The target is the tRNA threonylcarbamoyladenosine biosynthesis protein TsaE from Acidaminococcaceae.

Target sequence: MEYFCGNIETMEALGKLLGRLAKNGDVFCLCGELGAGKTLLCREIAMAQGVDASEINSPTFSIMNVYHGKMEIRHFDLYRLNTVEELENIGYGEYVGGEGLTLIEWADNFLEEMPEESLDIYIKIVPEGRLIQLLPNGERYLELCEEVEKNADFSH

Starting minibinder sequence: SSEEWKKAYNEAVRVLRTYAPDLDEKQLEAIAKKAHNMGLVNEEEAKKLYELAKKGGGPEEFANYLAEIFKSMTVTQLWKMQRIILYALFVL

Modelled complex:
């Protein structure tokens, strides 16, 4: 599933759609270079779940923030972590796949530790905007991508 | 299930065919190395993938051979292969 976002408004629309379609137990892994739009998508996903915008902050230094919307949202940023031991020390495995929605920025810093089932969101900076690849891992995420495709009126 | 496997296989092939033309020699080598380190391909398969990454046939021959290997993979292995390919493209 590939989408082109030519401006910030289309990125926001994608985030709102993903947030609207998110269900309890979902895990979204956000991958891409610095400045690609990972945190912007996470903000829009959380806001679509009813989280107040003033509560949403980048977890780059805190490693994890928790928001309370229609469901609990755990927002990770793995940017500053360098080893699997550090990942284990923050309790990553305890939070991923539990109740609520899990959002993981820089999940690909730990490619081998990524969840077996997740929606992986790859954001590439291109001259005209952003290229977004949705990679479903598991039956739930195949269904989610089908719903995104049915409701995707923001790209092209 | 057979239906689940077919969906995973088709998606893995789609990802591979879509993005392989955009991968350079170092990215192709990284795919082969990661796949081998994770036990997704055996030593003989890895060696052939390395050779194909370096040869003038480039990404097309690499993709053709890797797609043949996909036919023997489980659903979980196919998902891991998709991640490796996208990692090579978007991170490397």
């Amino acid at each position: 599933m590939e989408y082109f976002c030519g401006n910030i408004e289309t990125m926001e629309a994608l985030g709102k759609l993903l947030g609207r379609l998110a269900k309890n137990g979902d895990v979204f892994c956000l991958c891409g270079e610095l400045g690609a739009g990972k945190t912007l998508l996470c903000r829009e996903i959380a806001m679509a779940q009813g989280v107040d915008a003033s509560e949403i902050n980048s977890p780059t230094f805190s490693i994890m923030n928790v928001y309370h919307g229609k469901m609990e949202i755990r927002h990770f940023d793995l940017y500053r972590l360098n080893t699997v031991e550090e990942l284990e020390n923050i309790g990553y495995g305890e939070y991923v796949g539990g109740e609520g929605l899990t959002l993981i920025e820089w999940a690909d810093n730990f490619l081998e530790e990524m969840p077996e089932e997740s929606l992986d969101i790859y954001i590439k900076i291109v001259p005209e905007g952003r290229l977004i690849q949705l990679l479903p891992n598991g039956e739930r995420y195949l269904e989610l991508c089908e719903e995104v495709e049915k409701n995707a009126d923001f790209s092209h | 299930s057979s239906e689940e496997w077919k969906k995973a296989y088709n998606e893995a092939v789609r990802v591979l065919r879509t993005y392989a033309p955009d991968l350079d020699e170092k990215q192709l080598e990284a795919i082969a190395k990661k796949a081998h380190n994770m036990g997704l391909v055996n030593e003989e398969e890895a060696k052939k993938l390395y050779e194909l990454a370096k040869k003038g046939g480039g990404p097309e021959e690499f993709a053709n051979y890797l797609a043949e290997i996909f036919k023997s993979m489980t659903v979980t292995q196919l998902w891991k292969m998709q991640r490796i390919i996208l990692y090579a493209l978007f991170v490397l």

All structures here are computed models, and every binding outcome is a prediction drawn from them rather than a measurement.

In round 1, changing the binder's Arg14 to Leu, Leu86 to Glu and Phe90 to Trp produces looser predicted binding than the start. The swaps remove a positive charge from helix 1 and put an acid and a larger ring on helix 5. Neither version docks reliably, so no contact explains the loss. The start remains the working design, which is replaced only when a variant outranks it.

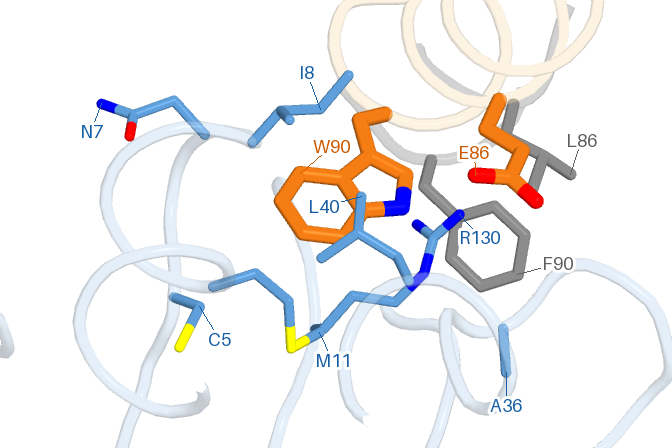
Phe90 to Trp and Leu86 to Glu, with the old binder laid onto the new pose, old side chains in gray, new ones in orange, and target residues including Ile8, Met11 and Arg130 in blue. Each close-up shows one of several predicted models, with close polar atoms joined by dashes; a bond that most other predictions lack is treated as absent in the text.

Engineered into the working design in round 2, Arg83 to Asn is predicted to loosen binding. A long, positive side chain on helix 5 becomes a short, neutral amide. Reach or charge may matter, though the binder's placement is too uncertain to tell.

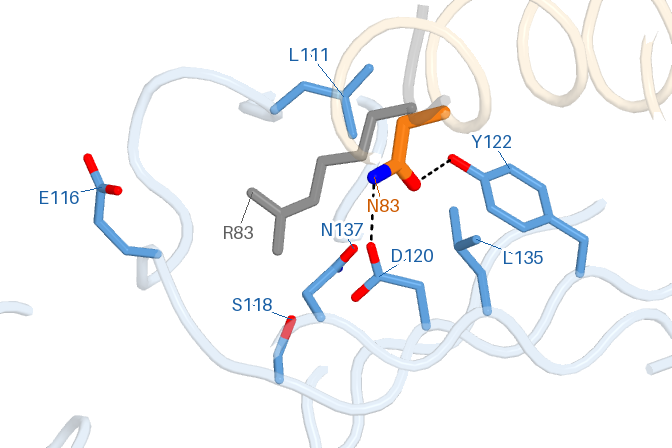
Arg83 to Asn, with target residues including Ser118, Asp120 and Tyr122.

Round 3 tries Arg83 to Lys, which impairs modeled binding. There is still no dependable pose, but lysine keeps the positive charge, so the result suggests that arginine offers something more, perhaps the hydrogen bonding of its flat guanidinium group.

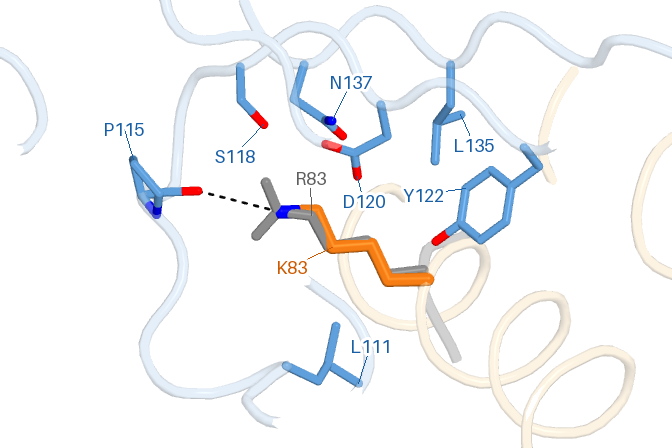
Arg83 to Lys, with target residues including Pro115, Ser118 and Asp120.

For Thr76 to Lys in round 4, the predicted verdict is steady binding. A longer, charged side chain at this helix 5 position leaves the docking unresolved, and the working design keeps threonine.

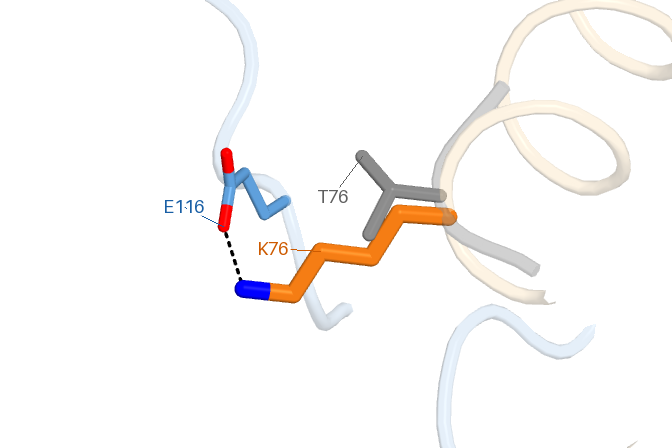
Thr76 to Lys, with target Glu116.

Round 5 combines Tyr19 to Thr, Gln82 to Phe and Leu89 to Gln, producing looser computed binding than the working design. Helix 1 loses an aromatic ring, while helix 5 gains one and trades a hydrophobic side chain for an amide. With no settled complex, the cause cannot be traced to any one swap.

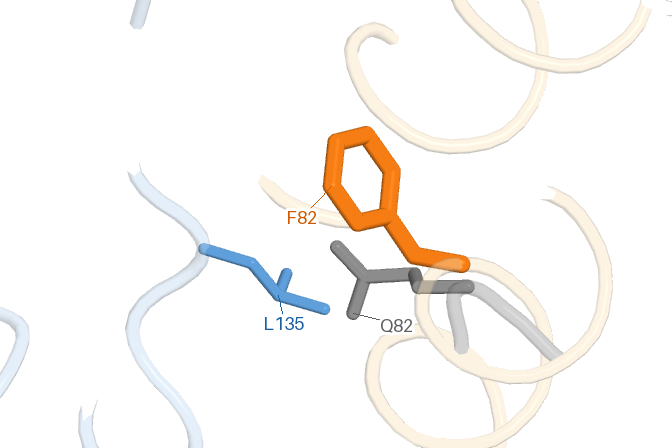
Gln82 to Phe, with target Leu135.

Introduced together in round 6, Arg14 to Met, Arg83 to Ala and Phe90 to Ser loosen predicted binding. The binder gives up two positive charges and a large nonpolar surface. The loss agrees with the earlier swaps at position 83, but the alanine is not tested alone and no trustworthy contacts are available.

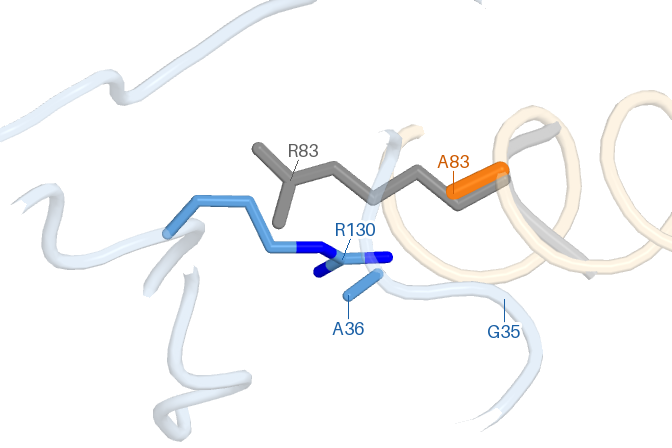
Arg83 to Ala, with the old binder laid onto the new pose and target Gly35, Ala36 and Arg130 drawn.

In round 7, Tyr19 to His does not appreciably alter expected binding. One polar ring replaces another on helix 1, the binder still finds no definite position, and tyrosine stays.

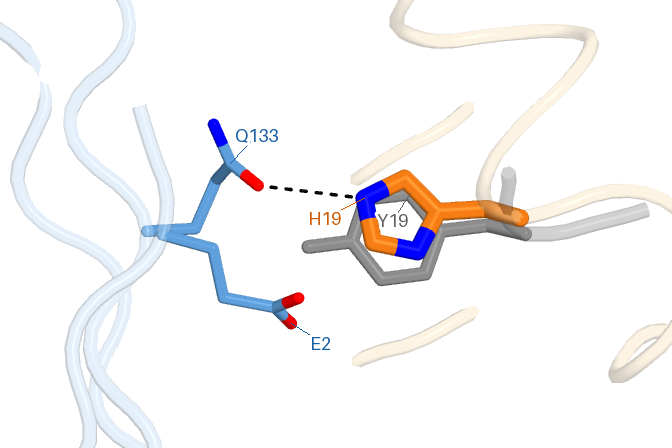
Tyr19 to His, with target Glu2 and Gln133.

For round 8, with Met38 to Lys, Thr76 to Tyr and Arg83 to Ala, the computed verdict is worsened binding. Helix 2 gains a charge, and helix 5 gains a ring while again losing its arginine. That recurring loss is a plausible cause, although the uncertain models cannot clear the other swaps.

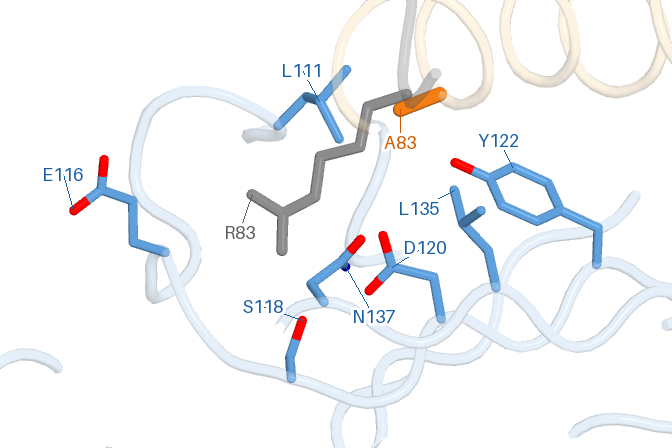
Arg83 to Ala, with target residues including Leu111, Asp120 and Tyr122.

Gln82 to Tyr, compared with the working design in round 9, produces about equivalent predicted binding. An aromatic ring seems tolerated at this helix 5 position, but it does not settle the docking and is not kept.

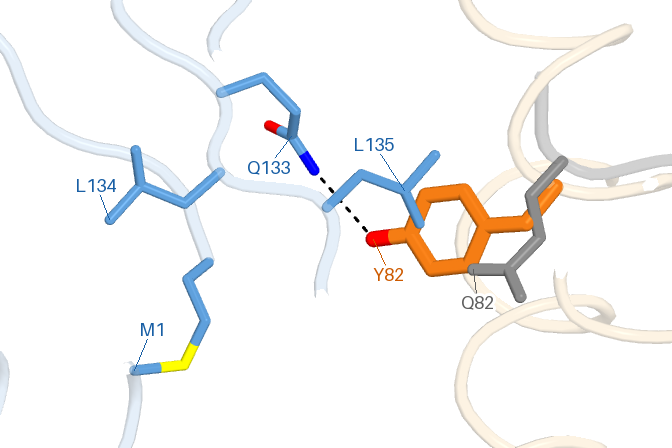
Gln82 to Tyr, with target Met1, Gln133, Leu134 and Leu135.

Built into the working design in round 10, Glu11 to Asp, Lys34 to Arg and Leu86 to Glu loosen modeled binding. The first two swaps conserve charge, whereas the third puts an acid in place of a hydrophobic residue, as in round 1. That makes it a suspect, though there are no reliable contacts to check.

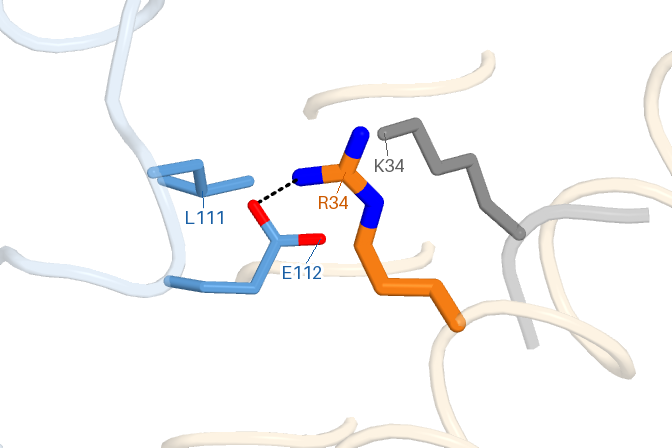
Lys34 to Arg, with target Leu111 and Glu112.

Swapped in alone in round 11, Lys34 to His greatly boosts predicted binding. With lysine the binder has no well-defined place on the target. With histidine it docks, and this helix 2 residue rests against target Leu111 and hydrogen bonds to Glu112, both in a target helix. The compact ring probably suits this pair because it offers a flat face to the leucine and a polar edge to the acid. His34 joins the working design.

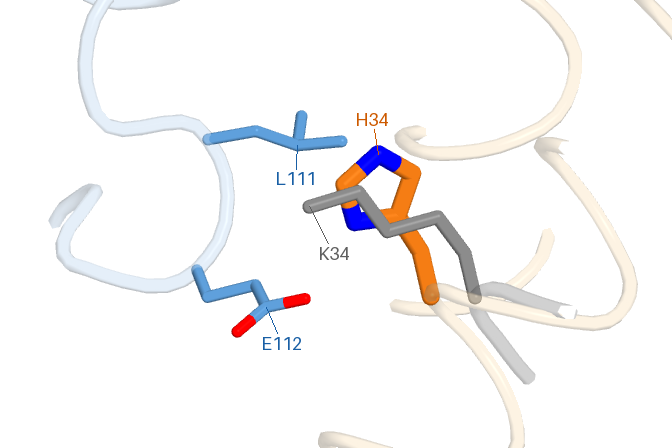
Lys34 to His, with target Leu111 and Glu112.

For His34 to Glu in round 12, the predicted verdict is far worse binding. The defined pose disappears, along with the histidine's contacts to target Leu111 and Glu112. A carboxylate would likely repel Glu112, yet charge cannot be the whole explanation, since positive lysine also fares poorly. The working design keeps histidine.

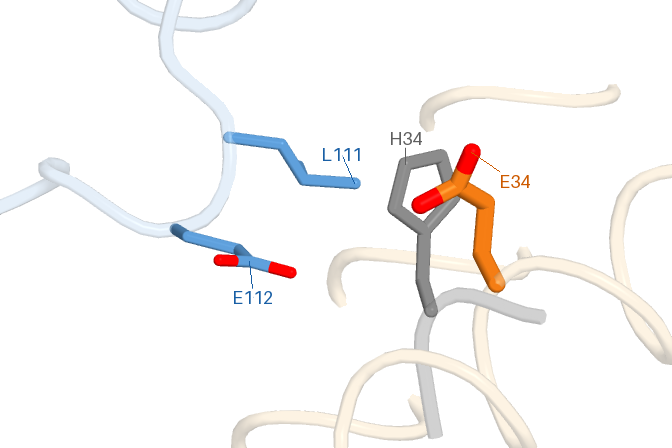
His34 to Glu, with target Leu111 and Glu112.

Round 13 makes three swaps on helix 5, Trp79 to Met, Tyr87 to Asp and Leu89 to Trp, and produces roughly equivalent modeled binding. Met79 keeps the tryptophan's contact with target Asn137 but loses Gly138. Asp87 lies against target Asp108 and Leu111 as tyrosine does, but brings a like charge close to Asp108. Where Leu89 only grazes target Lys124, Trp89 packs against it and Leu131, and its backbone hydrogen bonds to Lys124.

Elsewhere, binder Phe90 and Val91 gain contacts with target Ile123 and Cys31, respectively, while binder Thr76 leaves target Glu116. Gains and losses may be cancelling, and none of these swaps is carried forward.

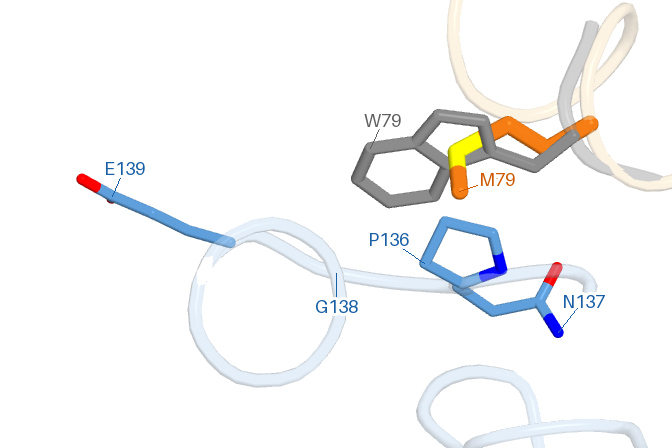
Trp79 to Met, with target Pro136, Asn137, Gly138 and Glu139.

Engineered into the working design in round 14, Ile84 to Arg sharply loosens predicted binding. Ile84, on helix 5, only brushes target Leu111, yet with arginine the binder no longer docks convincingly. So light a contact hardly explains the drop. A long, charged side chain may crowd the interface or disturb the binder's own packing, and isoleucine stays.

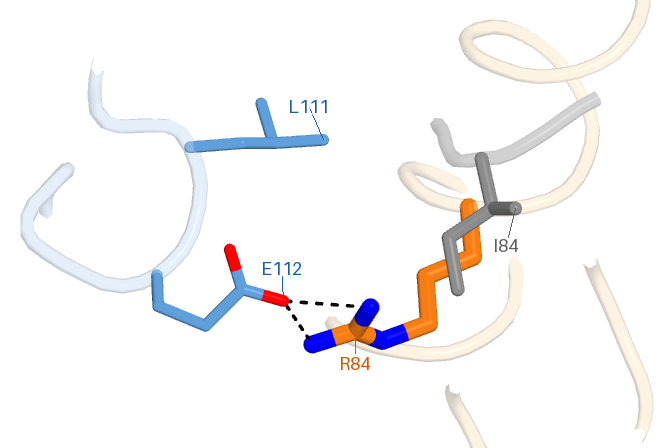
Ile84 to Arg, with target Leu111 and Glu112.

In round 15, Asp24 to Asn leaves computed binding essentially unaltered. Neither residue makes a lasting contact with the target from this binder loop, which probably explains why removing the charge matters so little. The swap is not kept.

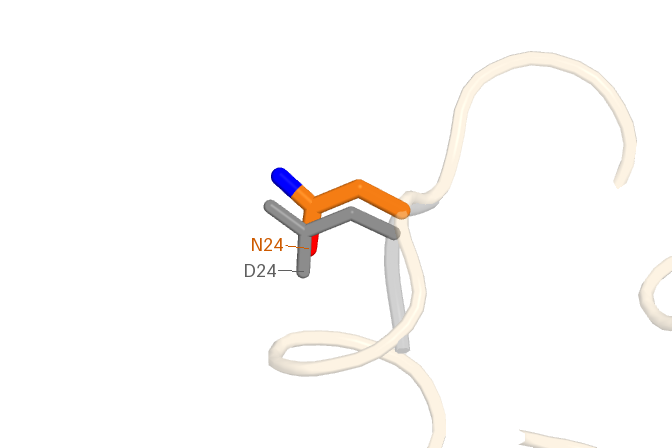
Asp24 to Asn, with no target residue near enough to draw.

For His34 to Arg, Met38 to Lys and Leu86 to Asp in round 16, the modeled verdict is much worse binding. In the working design, His34 engages target Leu111 and Glu112, Met38 leans on that same glutamate, and Leu86 covers target strand residues Tyr122, Gln133 and Leu135. The variant loses any clear pose and is set aside. Aspartate seems ill suited to that largely nonpolar patch, but the helix 2 swaps could also be responsible.

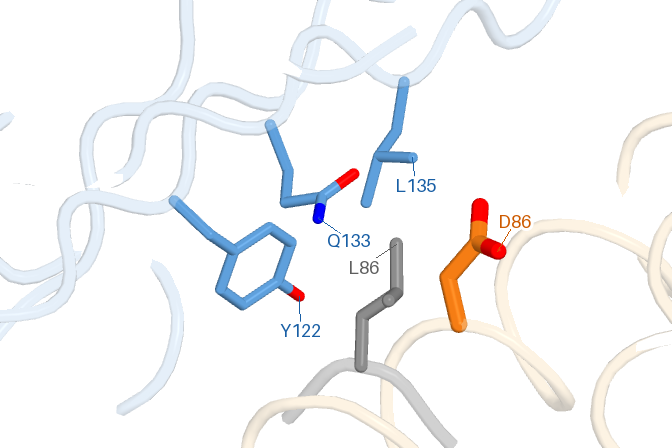
Leu86 to Asp, with target Tyr122, Gln133 and Leu135.

Swapped into the working design in round 17, Leu89 to Phe boosts predicted binding. A glancing touch on target Lys124 becomes real packing, joined by a hydrogen bond from the binder's backbone. Binder Phe90 also gains contacts with target Ile123 and Ile132, and binder Val91 with target Cys31. Much of this appears with Trp89 in round 13, suggesting that an aromatic ring here helps seat the end of helix 5 against the target's strands. Phe89 is carried forward.

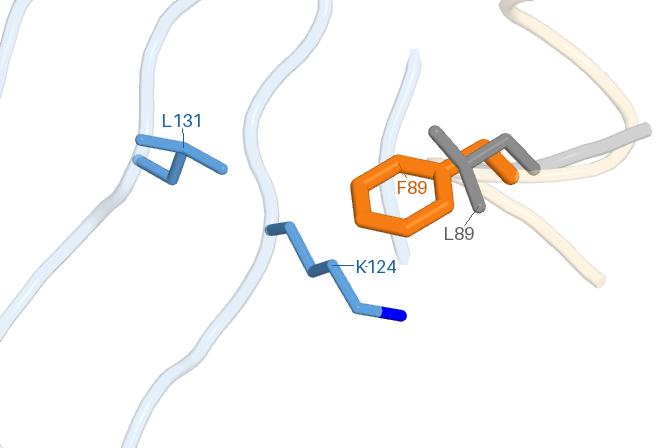
Leu89 to Phe, with target Lys124 and Leu131.

Introduced along helix 1 in round 18, Glu4 to Leu, Lys7 to Arg and Val15 to Arg tighten modeled binding. Beforehand, Glu4 and Lys7 have no persistent target partner, and Val15 scarcely reaches target Gln133. Now Leu4 rests on target Glu139, while Arg7 lies against Leu142 and forms a salt bridge with Glu146, all on a target helix. Arg15 hydrogen bonds to target Gln133 and the backbone of Leu134.

Binder Tyr19 also gains a hydrogen bond to target Gln133, although binder Phe90 loses target Ile132. The reach of the arginines and the nonpolar surface of leucine plausibly widen the interface, but their separate shares are unknown. All three are kept.

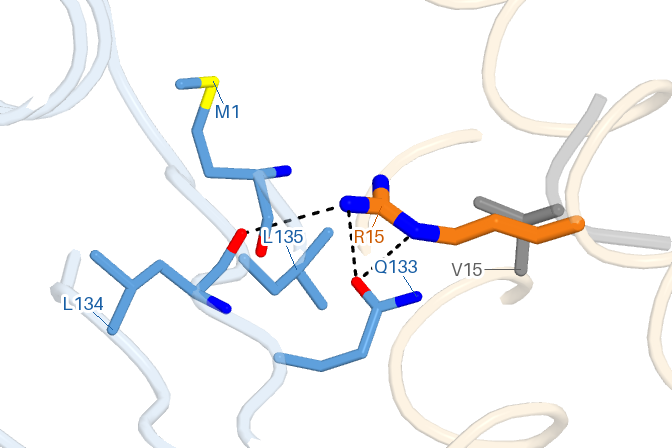
Val15 to Arg, with target Met1, Gln133, Leu134 and Leu135.

This variant ranks best in the series, with far better predicted binding than the start. It carries Glu4 to Leu, Lys7 to Arg, Val15 to Arg, Lys34 to His and Leu89 to Phe.

Final binder sequence: SSELWKRAYNEAVRRLRTYAPDLDEKQLEAIAKHAHNMGLVNEEEAKKLYELAKKGGGPEEFANYLAEIFKSMTVTQLWKMQRIILYAFFVL

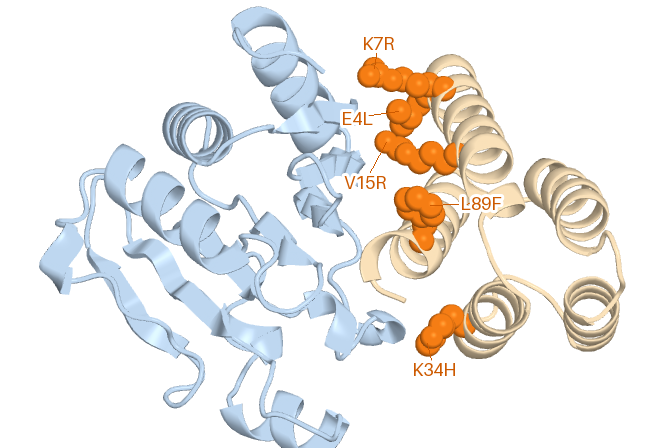
The whole final complex, with the target in pale blue, the binder in pale orange and the side chains that differ from the start as orange spheres.

The predictions favor a binder that meets this target with three helices. On helix 2, the strongest preference is for histidine at position 34, packing and hydrogen bonding at target Leu111 and Glu112, with binder Asn37 and Met38 also meeting the glutamate.

On helix 5, they favor arginine at position 83. In the final model it packs against target Leu111 and Met114, hydrogen bonds to Ser118 and the backbone of Pro115, and forms a salt bridge with Asp120, a network that lysine or asparagine probably cannot reproduce. Hydrophobic Leu86, Phe89 and Phe90 cover the target's strands around Tyr122, Lys124 and Leu135. On helix 1, Leu4, Arg7 and Arg15 are favored as a set, adding packing and long polar side chains that reach target Glu146 and Gln133.

The predictions argue against lysine or glutamate at binder position 34, arginine at 84, and replacing Arg83. Acids at position 86 also look unfavorable, though they appear only alongside other swaps.